User: Which surface does this nanobody cover on its target, a non-specific lipid-transfer protein from Rosaceae?

Target sequence: MARFEVSARGFAFTVLLVSMVVTTPYATNATITCGEVTALLTPCIPFGVLGGIVPPDCCAGIKGLNAAQNTTEDRRIACTCIQEGAARIPLIDYDRINTLGDLCGSPCPYKVYPSTDCSQVS

Starting nanobody: QVQLVESGGGLVQAGGSLRLSCVVSGSISSINIMGWYRQAPGKQRELVAAIAHTGTTGYVDSVKGRFTISKDNAKKTVYLQMNSLKPEDTADYFCNLLDLASDFTEVWGQGTQVTVSS

Computed backbone of the complex, before any changes:
Amino acid sequence: MARFEVSARGFAFTVLLVSMVVTTPYATNATITCGEVTALLTPCIPFGVLGGIVPPDCCAGIKGLNAAQNTTEDRRIACTCIQEGAARIPLIDYDRINTLGDLCGSPCPYKVYPSTDCSQVS
Amino acid sequence: QVQLVESGGGLVQAGGSLRLSCVVSGSISSINIMGWYRQAPGKQRELVAAIAHTGTTGYVDSVKGRFTISKDNAKKTVYLQMNSLKPEDTADYFCNLLDLASDFTEVWGQGTQVTVSS
């Protein structure tokens, strides 16, 4: 009798936790930071400067960044982080870095150039 | 304070080889890009090769297949192996550190001259 009650409580808790998690937005209380953006996109810098083959860890970073941009605020912050970071990298090729989303199969909803107004990113 | 000291430059015949070394002194973050730039007289400094802390490398087209960038983390040294050298490779070669954890702080070495005679 007690074994069935414990098993039922175990299943009920597991089912309830799964149901509650299904509705929980990922990273709803976390705001993306420039430190996180930099860490994700660092493997892309040699491609952005020199071209060539896109490194696999660069594409992993692009996918991680796109997954972390859940709100308009996230996208504006990420846009600003990328813009400021790229401006400090000698000989960065903006057209090339803007192709990375498509090359990695993780399209980015905005392009970043020195002229981009990141506050208007939606 | 971080300093970069290059060595290994010199005079070499076309088709020859040199290995440049860049020794890092001081404390560097684990998140960085190191590279080699070169500057010929009257020309702008251009990137030759770069290596990220992850091991990812990149090269300008004119040196691909001839130059190899590598690093030894234990010795805090970045190398540029230059093979099949051509007269157009003649330049001052500078080591560069871009520290991505410290607001993109950039450090330059003083350079080492490479002269390739025909």

Advisor: It covers a largely nonpolar patch around the target's helical residues T42, I45, P46, V49 and L50, extending to P55 on one side and T38, G85 and R88 on another. Nanobody numbering is sequential, rather than following an antibody scheme. The structures and binding changes all come from computation, not measurement. Each round modifies the incumbent, the best design so far.

User: Can the I33V variant out-bind the starting design?

Advisor: No, it is predicted to fall short. The binder's I33, in CDR1, rests against target I45. Valine is one carbon shorter and may not reach as well, although the variant has no reliable pose in which to check.

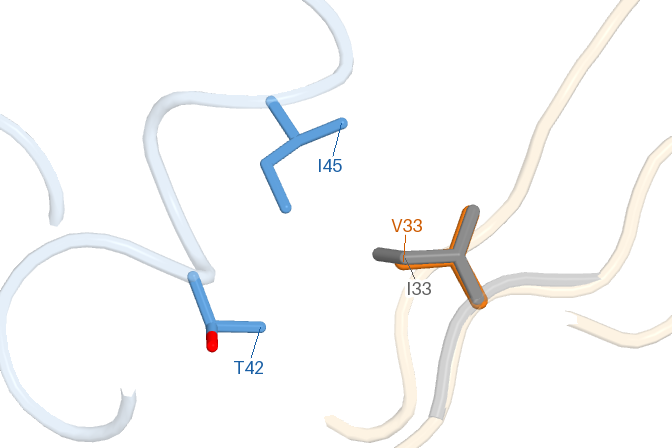
I33V is overlaid on the earlier pose near T42 and I45, with the old side chain gray, the new one orange and target residues blue. The close-ups each come from a single predicted structure, whose polar contacts are dashed; the discussion ignores those that don't recur across predictions.

User: What is the expected effect of A50R with G58R?

Advisor: They are expected to diminish binding. Both small CDR2 residues graze target L50, and binder G58 also brushes target P46. No dependable pose emerges with the arginines. Long, charged side chains probably suit this nonpolar spot poorly, but their separate effects are unknown.

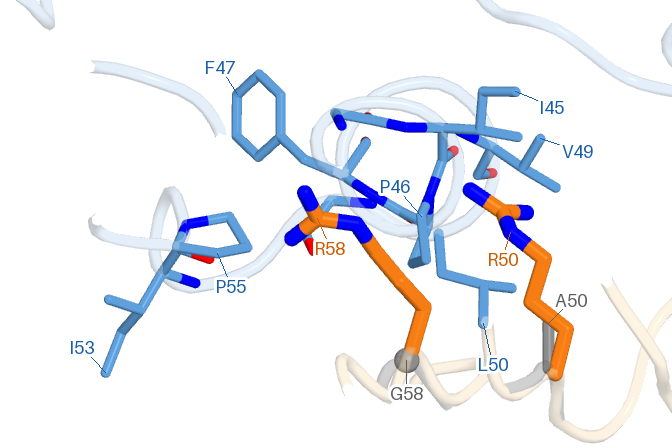
A50R and G58R are overlaid on the earlier pose near target P46, V49 and L50.

User: Could F104Y weaken the interaction?

Advisor: Unlikely; the prediction is that it strengthens it. In CDR3, F104 lies against target T38, G85 and R88, whereas tyrosine lies against R88 and I89. The pose shifts, and binder T56 loses target P46. Tyrosine keeps the ring and adds a hydroxyl, which may suit the partly polar surroundings of an arginine. F104Y is carried forward.

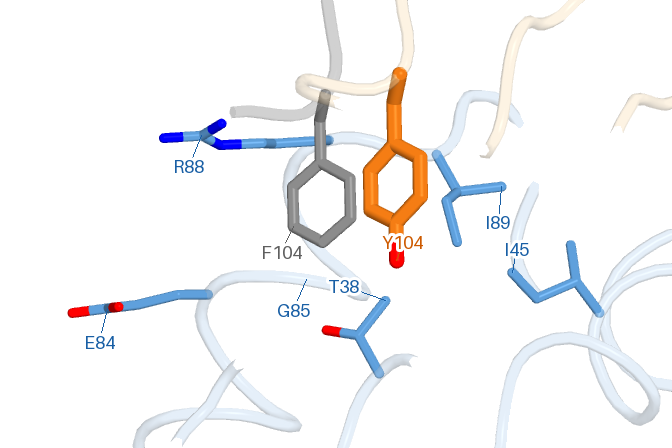
F104Y is shown with target T38, G85, R88 and I89.

User: Would the I31N variant bind less well than the incumbent?

Advisor: Yes, less well, according to the model. I31 in CDR1 only brushes target T42, and asparagine makes no lasting contact. As the binder shifts, its L98 gains target I89 and its Y104 gains T38, but its A52 loses P46. That lost nonpolar contact may outweigh the gains.

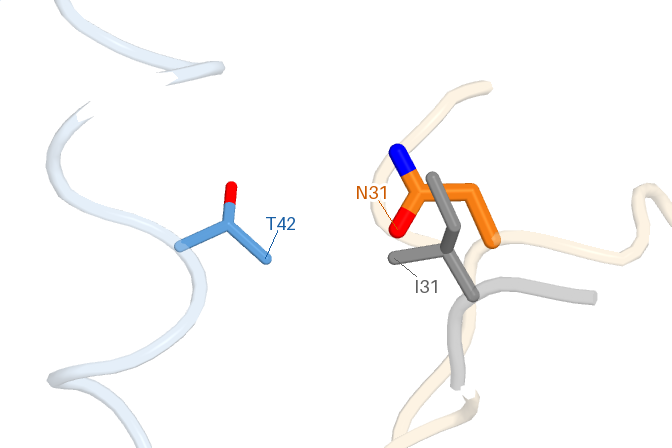
I31N is shown beside target T42.

User: Can I31N together with S102P beat the incumbent?

Advisor: No, the pair is computed to fall short, and its pose is uncertain. Binder I31 again gives up its light touch on target T42, while S102 in CDR3 has no stable contact to lose. Proline restricts the backbone, but since I31N is unfavorable alone, proline's share is unclear.

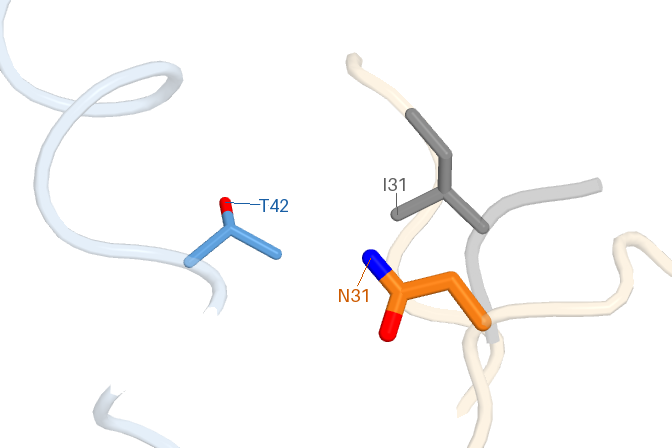
The I31N mutation of this pair is shown near target T42.

User: What should A50Q do to binding?

Advisor: It is expected to diminish binding sharply. In the incumbent, binder A50 sits against target L50, and glutamine leaves no credible pose. As with the earlier arginine, a long polar side chain probably crowds a space that suits a methyl group.

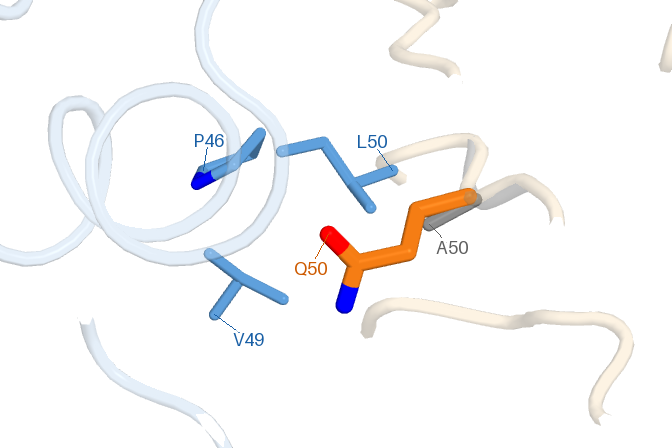
A50Q is overlaid on the earlier pose near target P46, V49 and L50.

User: Could Y104E with E106N weaken the interaction?

Advisor: Yes, the model suggests it does. Binder Y104 leans on target R88 and I89, and binder E106 on P90. The variant cannot be placed with confidence. Glutamate might seem a natural partner for R88, but it sacrifices the ring's broad surface. Either mutation could be responsible.

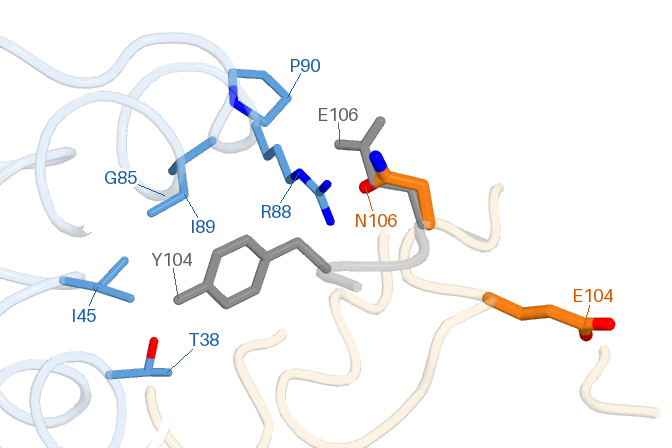
Y104E and E106N are overlaid on the earlier pose near target R88, I89 and P90.

User: Would a variant with L98Y and Y104Q bind less well?

Advisor: Yes, far less well in the prediction, with no trustworthy pose. L98 in CDR3 skims target I89, which binder Y104 contacts along with R88. Adding bulk at 98 while removing the ring at 104 plausibly spoils their shared fit.

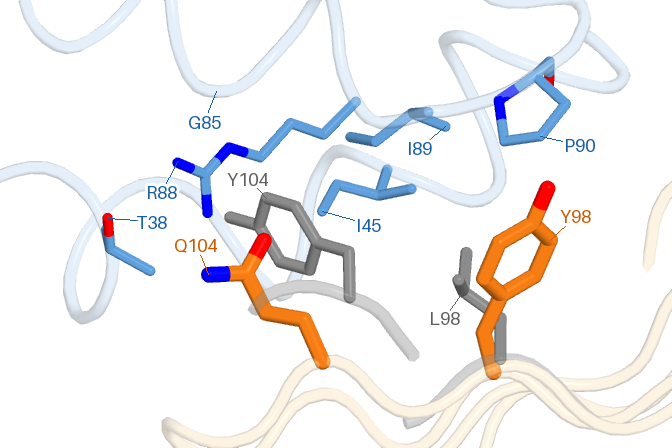
L98Y and Y104Q are overlaid on the earlier pose near target R88, I89 and P90.

User: Can L100M with Y104W outdo the incumbent?

Advisor: No, it is predicted to fall far short. L100 in CDR3 nestles against target T42 and I45, and Y104 against R88 and I89; the variant finds no convincing pose. Methionine is still nonpolar and tryptophan still aromatic, so shape may matter at one or both sites.

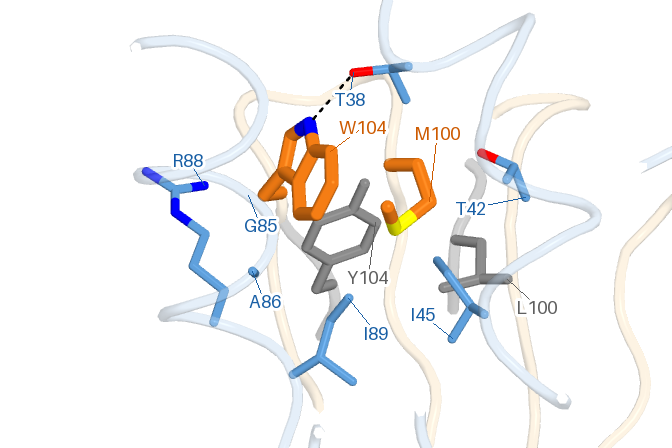
L100M and Y104W are shown with target T42, I45, R88 and I89.

User: What effect is expected from Y59A with Y104T?

Advisor: A large loss of binding is expected, and the pose is unresolved. Y59 in CDR2 has no persistent target contact, while threonine at 104 is probably too short to replace the ring against target R88 and I89. Removing Y59 could also unsettle the nanobody itself.

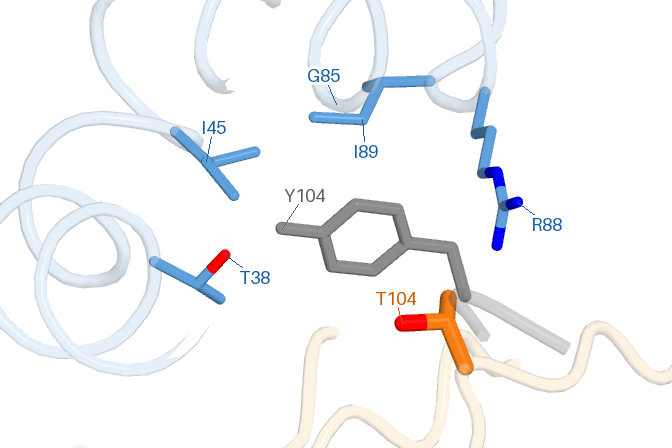
Y104T is overlaid on the earlier pose near target R88 and I89.

User: Could I33T weaken the interaction?

Advisor: Yes, it is predicted to weaken it greatly. Binder I33 now contacts both I45 and P46 of the target, and threonine yields no reliable pose. It is short like valine and also polar, so it probably matches this greasy surface poorly.

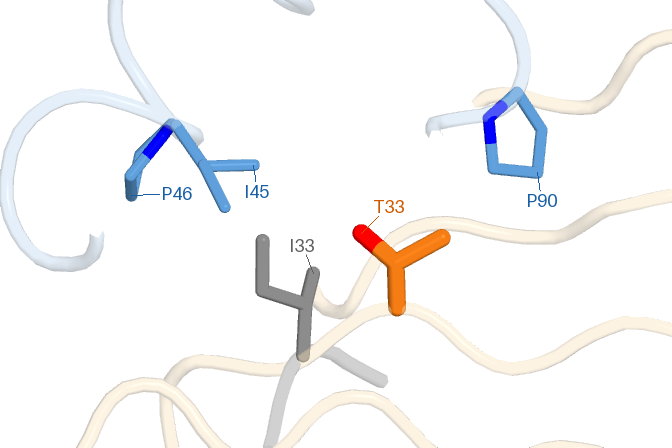
I33T is shown with target I45, P46 and P90.

User: Would L98V bind less well than the incumbent?

Advisor: Yes, much less well by the computation, with no secure pose. Binder L98 only grazes target I89, which hardly explains so large a loss. Valine's shorter reach or its branching next to the backbone may disturb CDR3.

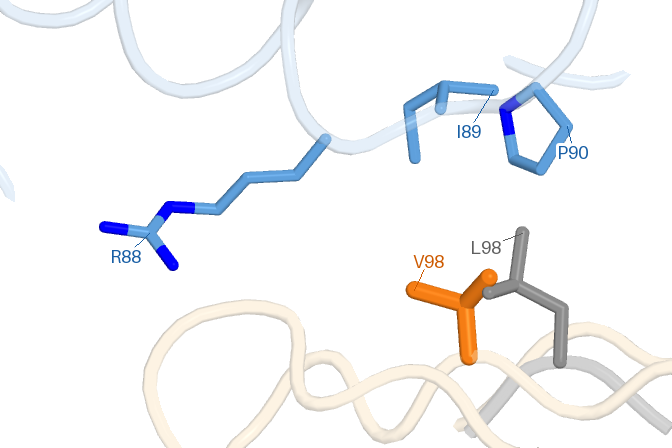
L98V is shown with target R88, I89 and P90.

User: Can L98V combined with Y104H out-bind the incumbent?

Advisor: No, the model puts it far behind and settles on no pose. The mutations alter the binder residues that meet target I89 and, for Y104, R88. Histidine is a smaller, more polar ring, but L98V alone already causes a large predicted loss, so this says little about histidine.

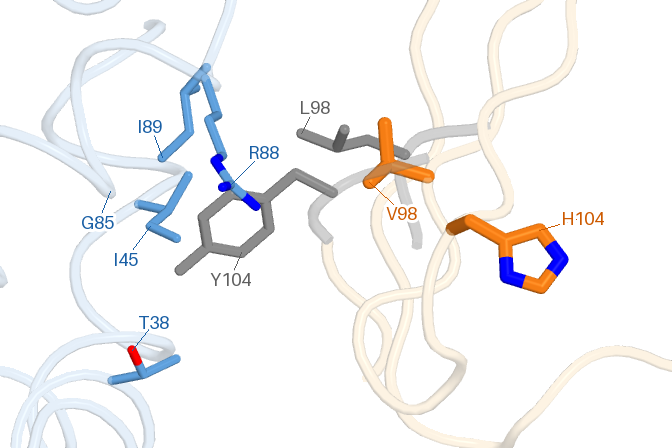
L98V and Y104H are overlaid on the earlier pose near target R88 and I89.

User: What is the expected effect of I31N with A52V?

Advisor: They are expected to enhance binding greatly. In CDR2, A52 contacts target P46, whereas valine spans T42 and P46. Binder N31 lightly touches T38 and T42, where isoleucine brushed just T42. The pose shifts: binder H53 meets target T42, T56 hydrogen-bonds to target D57, and L98 settles against target I89.

Since I31N alone is unfavorable, valine filling space along the helix is the likelier cause, though it is not tested separately. Both mutations join the incumbent.

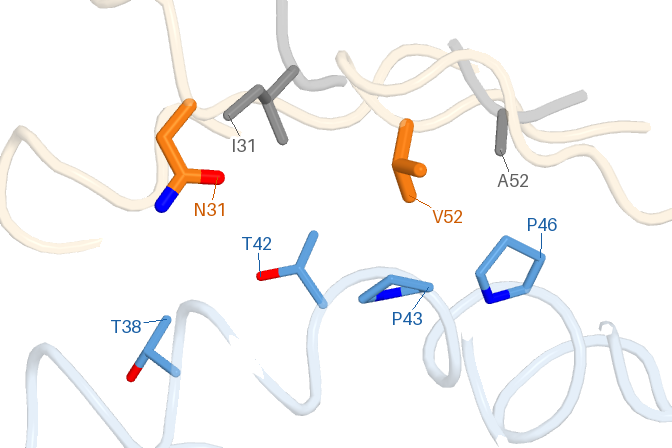
I31N and A52V are shown with target T38, T42, P43 and P46.

User: Could I33L with Y59F weaken the interaction?

Advisor: Unlikely; the pair is predicted to strengthen it. Leucine keeps isoleucine's contact with target I45, and phenylalanine skims target L50 as tyrosine does. Elsewhere, binder T56 gains target P43, L98 gains P90, and S102 forms a backbone hydrogen bond with R88, while D103 loses its salt bridge to that arginine.

Unlike valine and threonine, leucine preserves the nonpolar bulk at 33, which may let the loops reseat. Neither mutation can be credited alone, and both are kept.

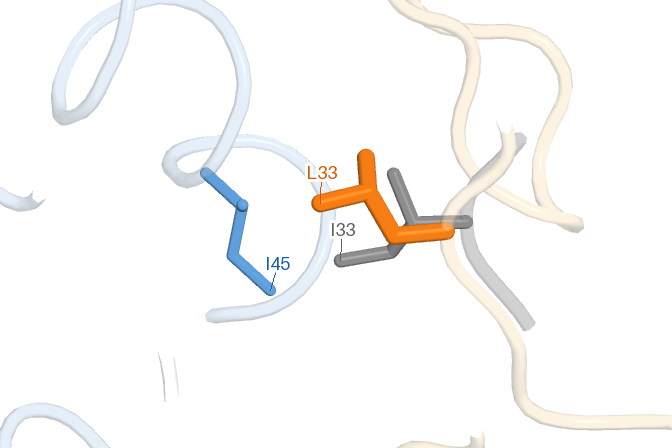
I33L is shown against target I45.

User: Would F59Y with S102P bind less well than the incumbent?

Advisor: Yes, less well, the model says. Binder residue 59 still brushes target L50, and proline retains the backbone hydrogen bond to target R88, but binder L98 loses target P90. A stiffer CDR3 or the restored hydroxyl could be the cause; the contacts do not distinguish them.

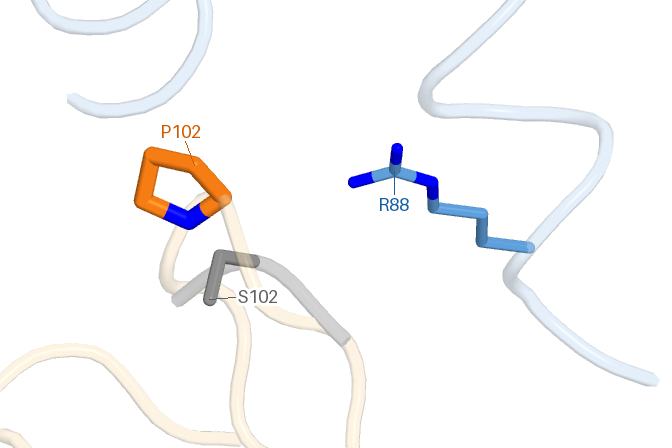
S102P is shown beside target R88.

User: Can T54S out-bind the incumbent?

Advisor: No, it is predicted to roughly tie. T54 in CDR2 lightly touches target T42 and P43, and serine, a methyl group smaller, holds no regular contact. Binder N31 gains a hydrogen bond to target T42, while L98 loses P90 and S102 loses its bond to R88. These changes may offset each other, and the incumbent stays.

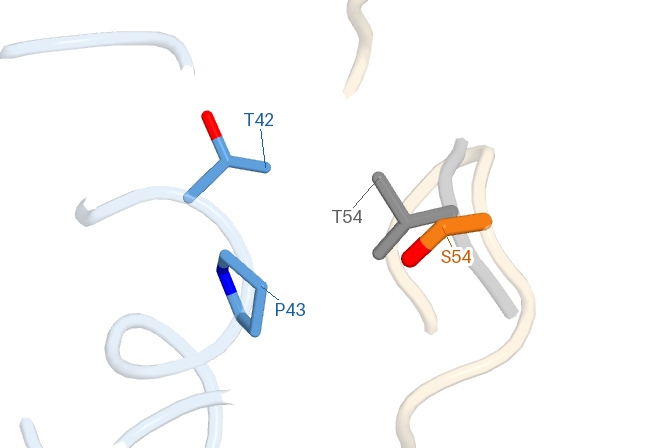
T54S is shown near target T42 and P43.

User: Which design comes out best overall?

Advisor: The one carrying I31N, I33L, A52V, Y59F and F104Y. It is predicted to bind far better than the start, with a confidently modelled interface.

Final nanobody: QVQLVESGGGLVQAGGSLRLSCVVSGSISSNNLMGWYRQAPGKQRELVAAIVHTGTTGFVDSVKGRFTISKDNAKKTVYLQMNSLKPEDTADYFCNLLDLASDYTEVWGQGTQVTVSS

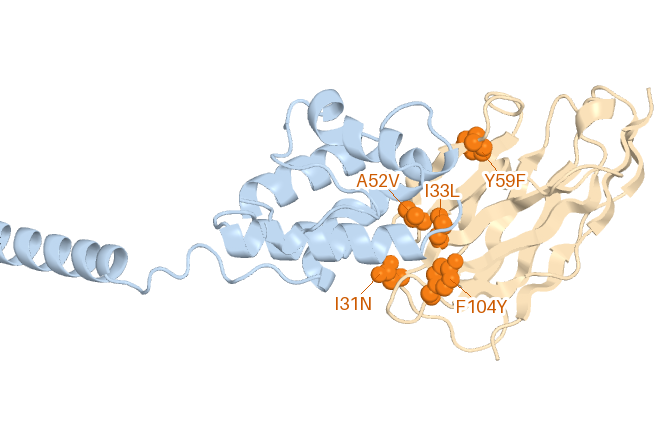
The final complex has the target in pale blue, the binder in pale orange and side chains that differ from the start as orange spheres.

User: So what does this target want from a binder?

Advisor: The predictions favor closely fitted nonpolar side chains along its helical patch. Binder L33 and L100 cover target I45, V52 covers T42 and P46, H53 adds to T42, and T56 meets P43 and P55. The framework helps too, with binder L47 against target V49, L50 and L91, and Y37 against L91.

Around target R88, I89 and P90, they favor leucine at binder position 98, a backbone hydrogen bond from 102 and tyrosine at 104. Tyrosine beats phenylalanine directly; the other replacements there lose only in pairs, so that evidence is weaker. A salt bridge to R88 appears dispensable.

They disfavor shorter or polar residues at binder 33, long polar ones in place of A50, and valine at 98. Context also matters: I31N is predicted to hurt alone, yet it belongs to the best design.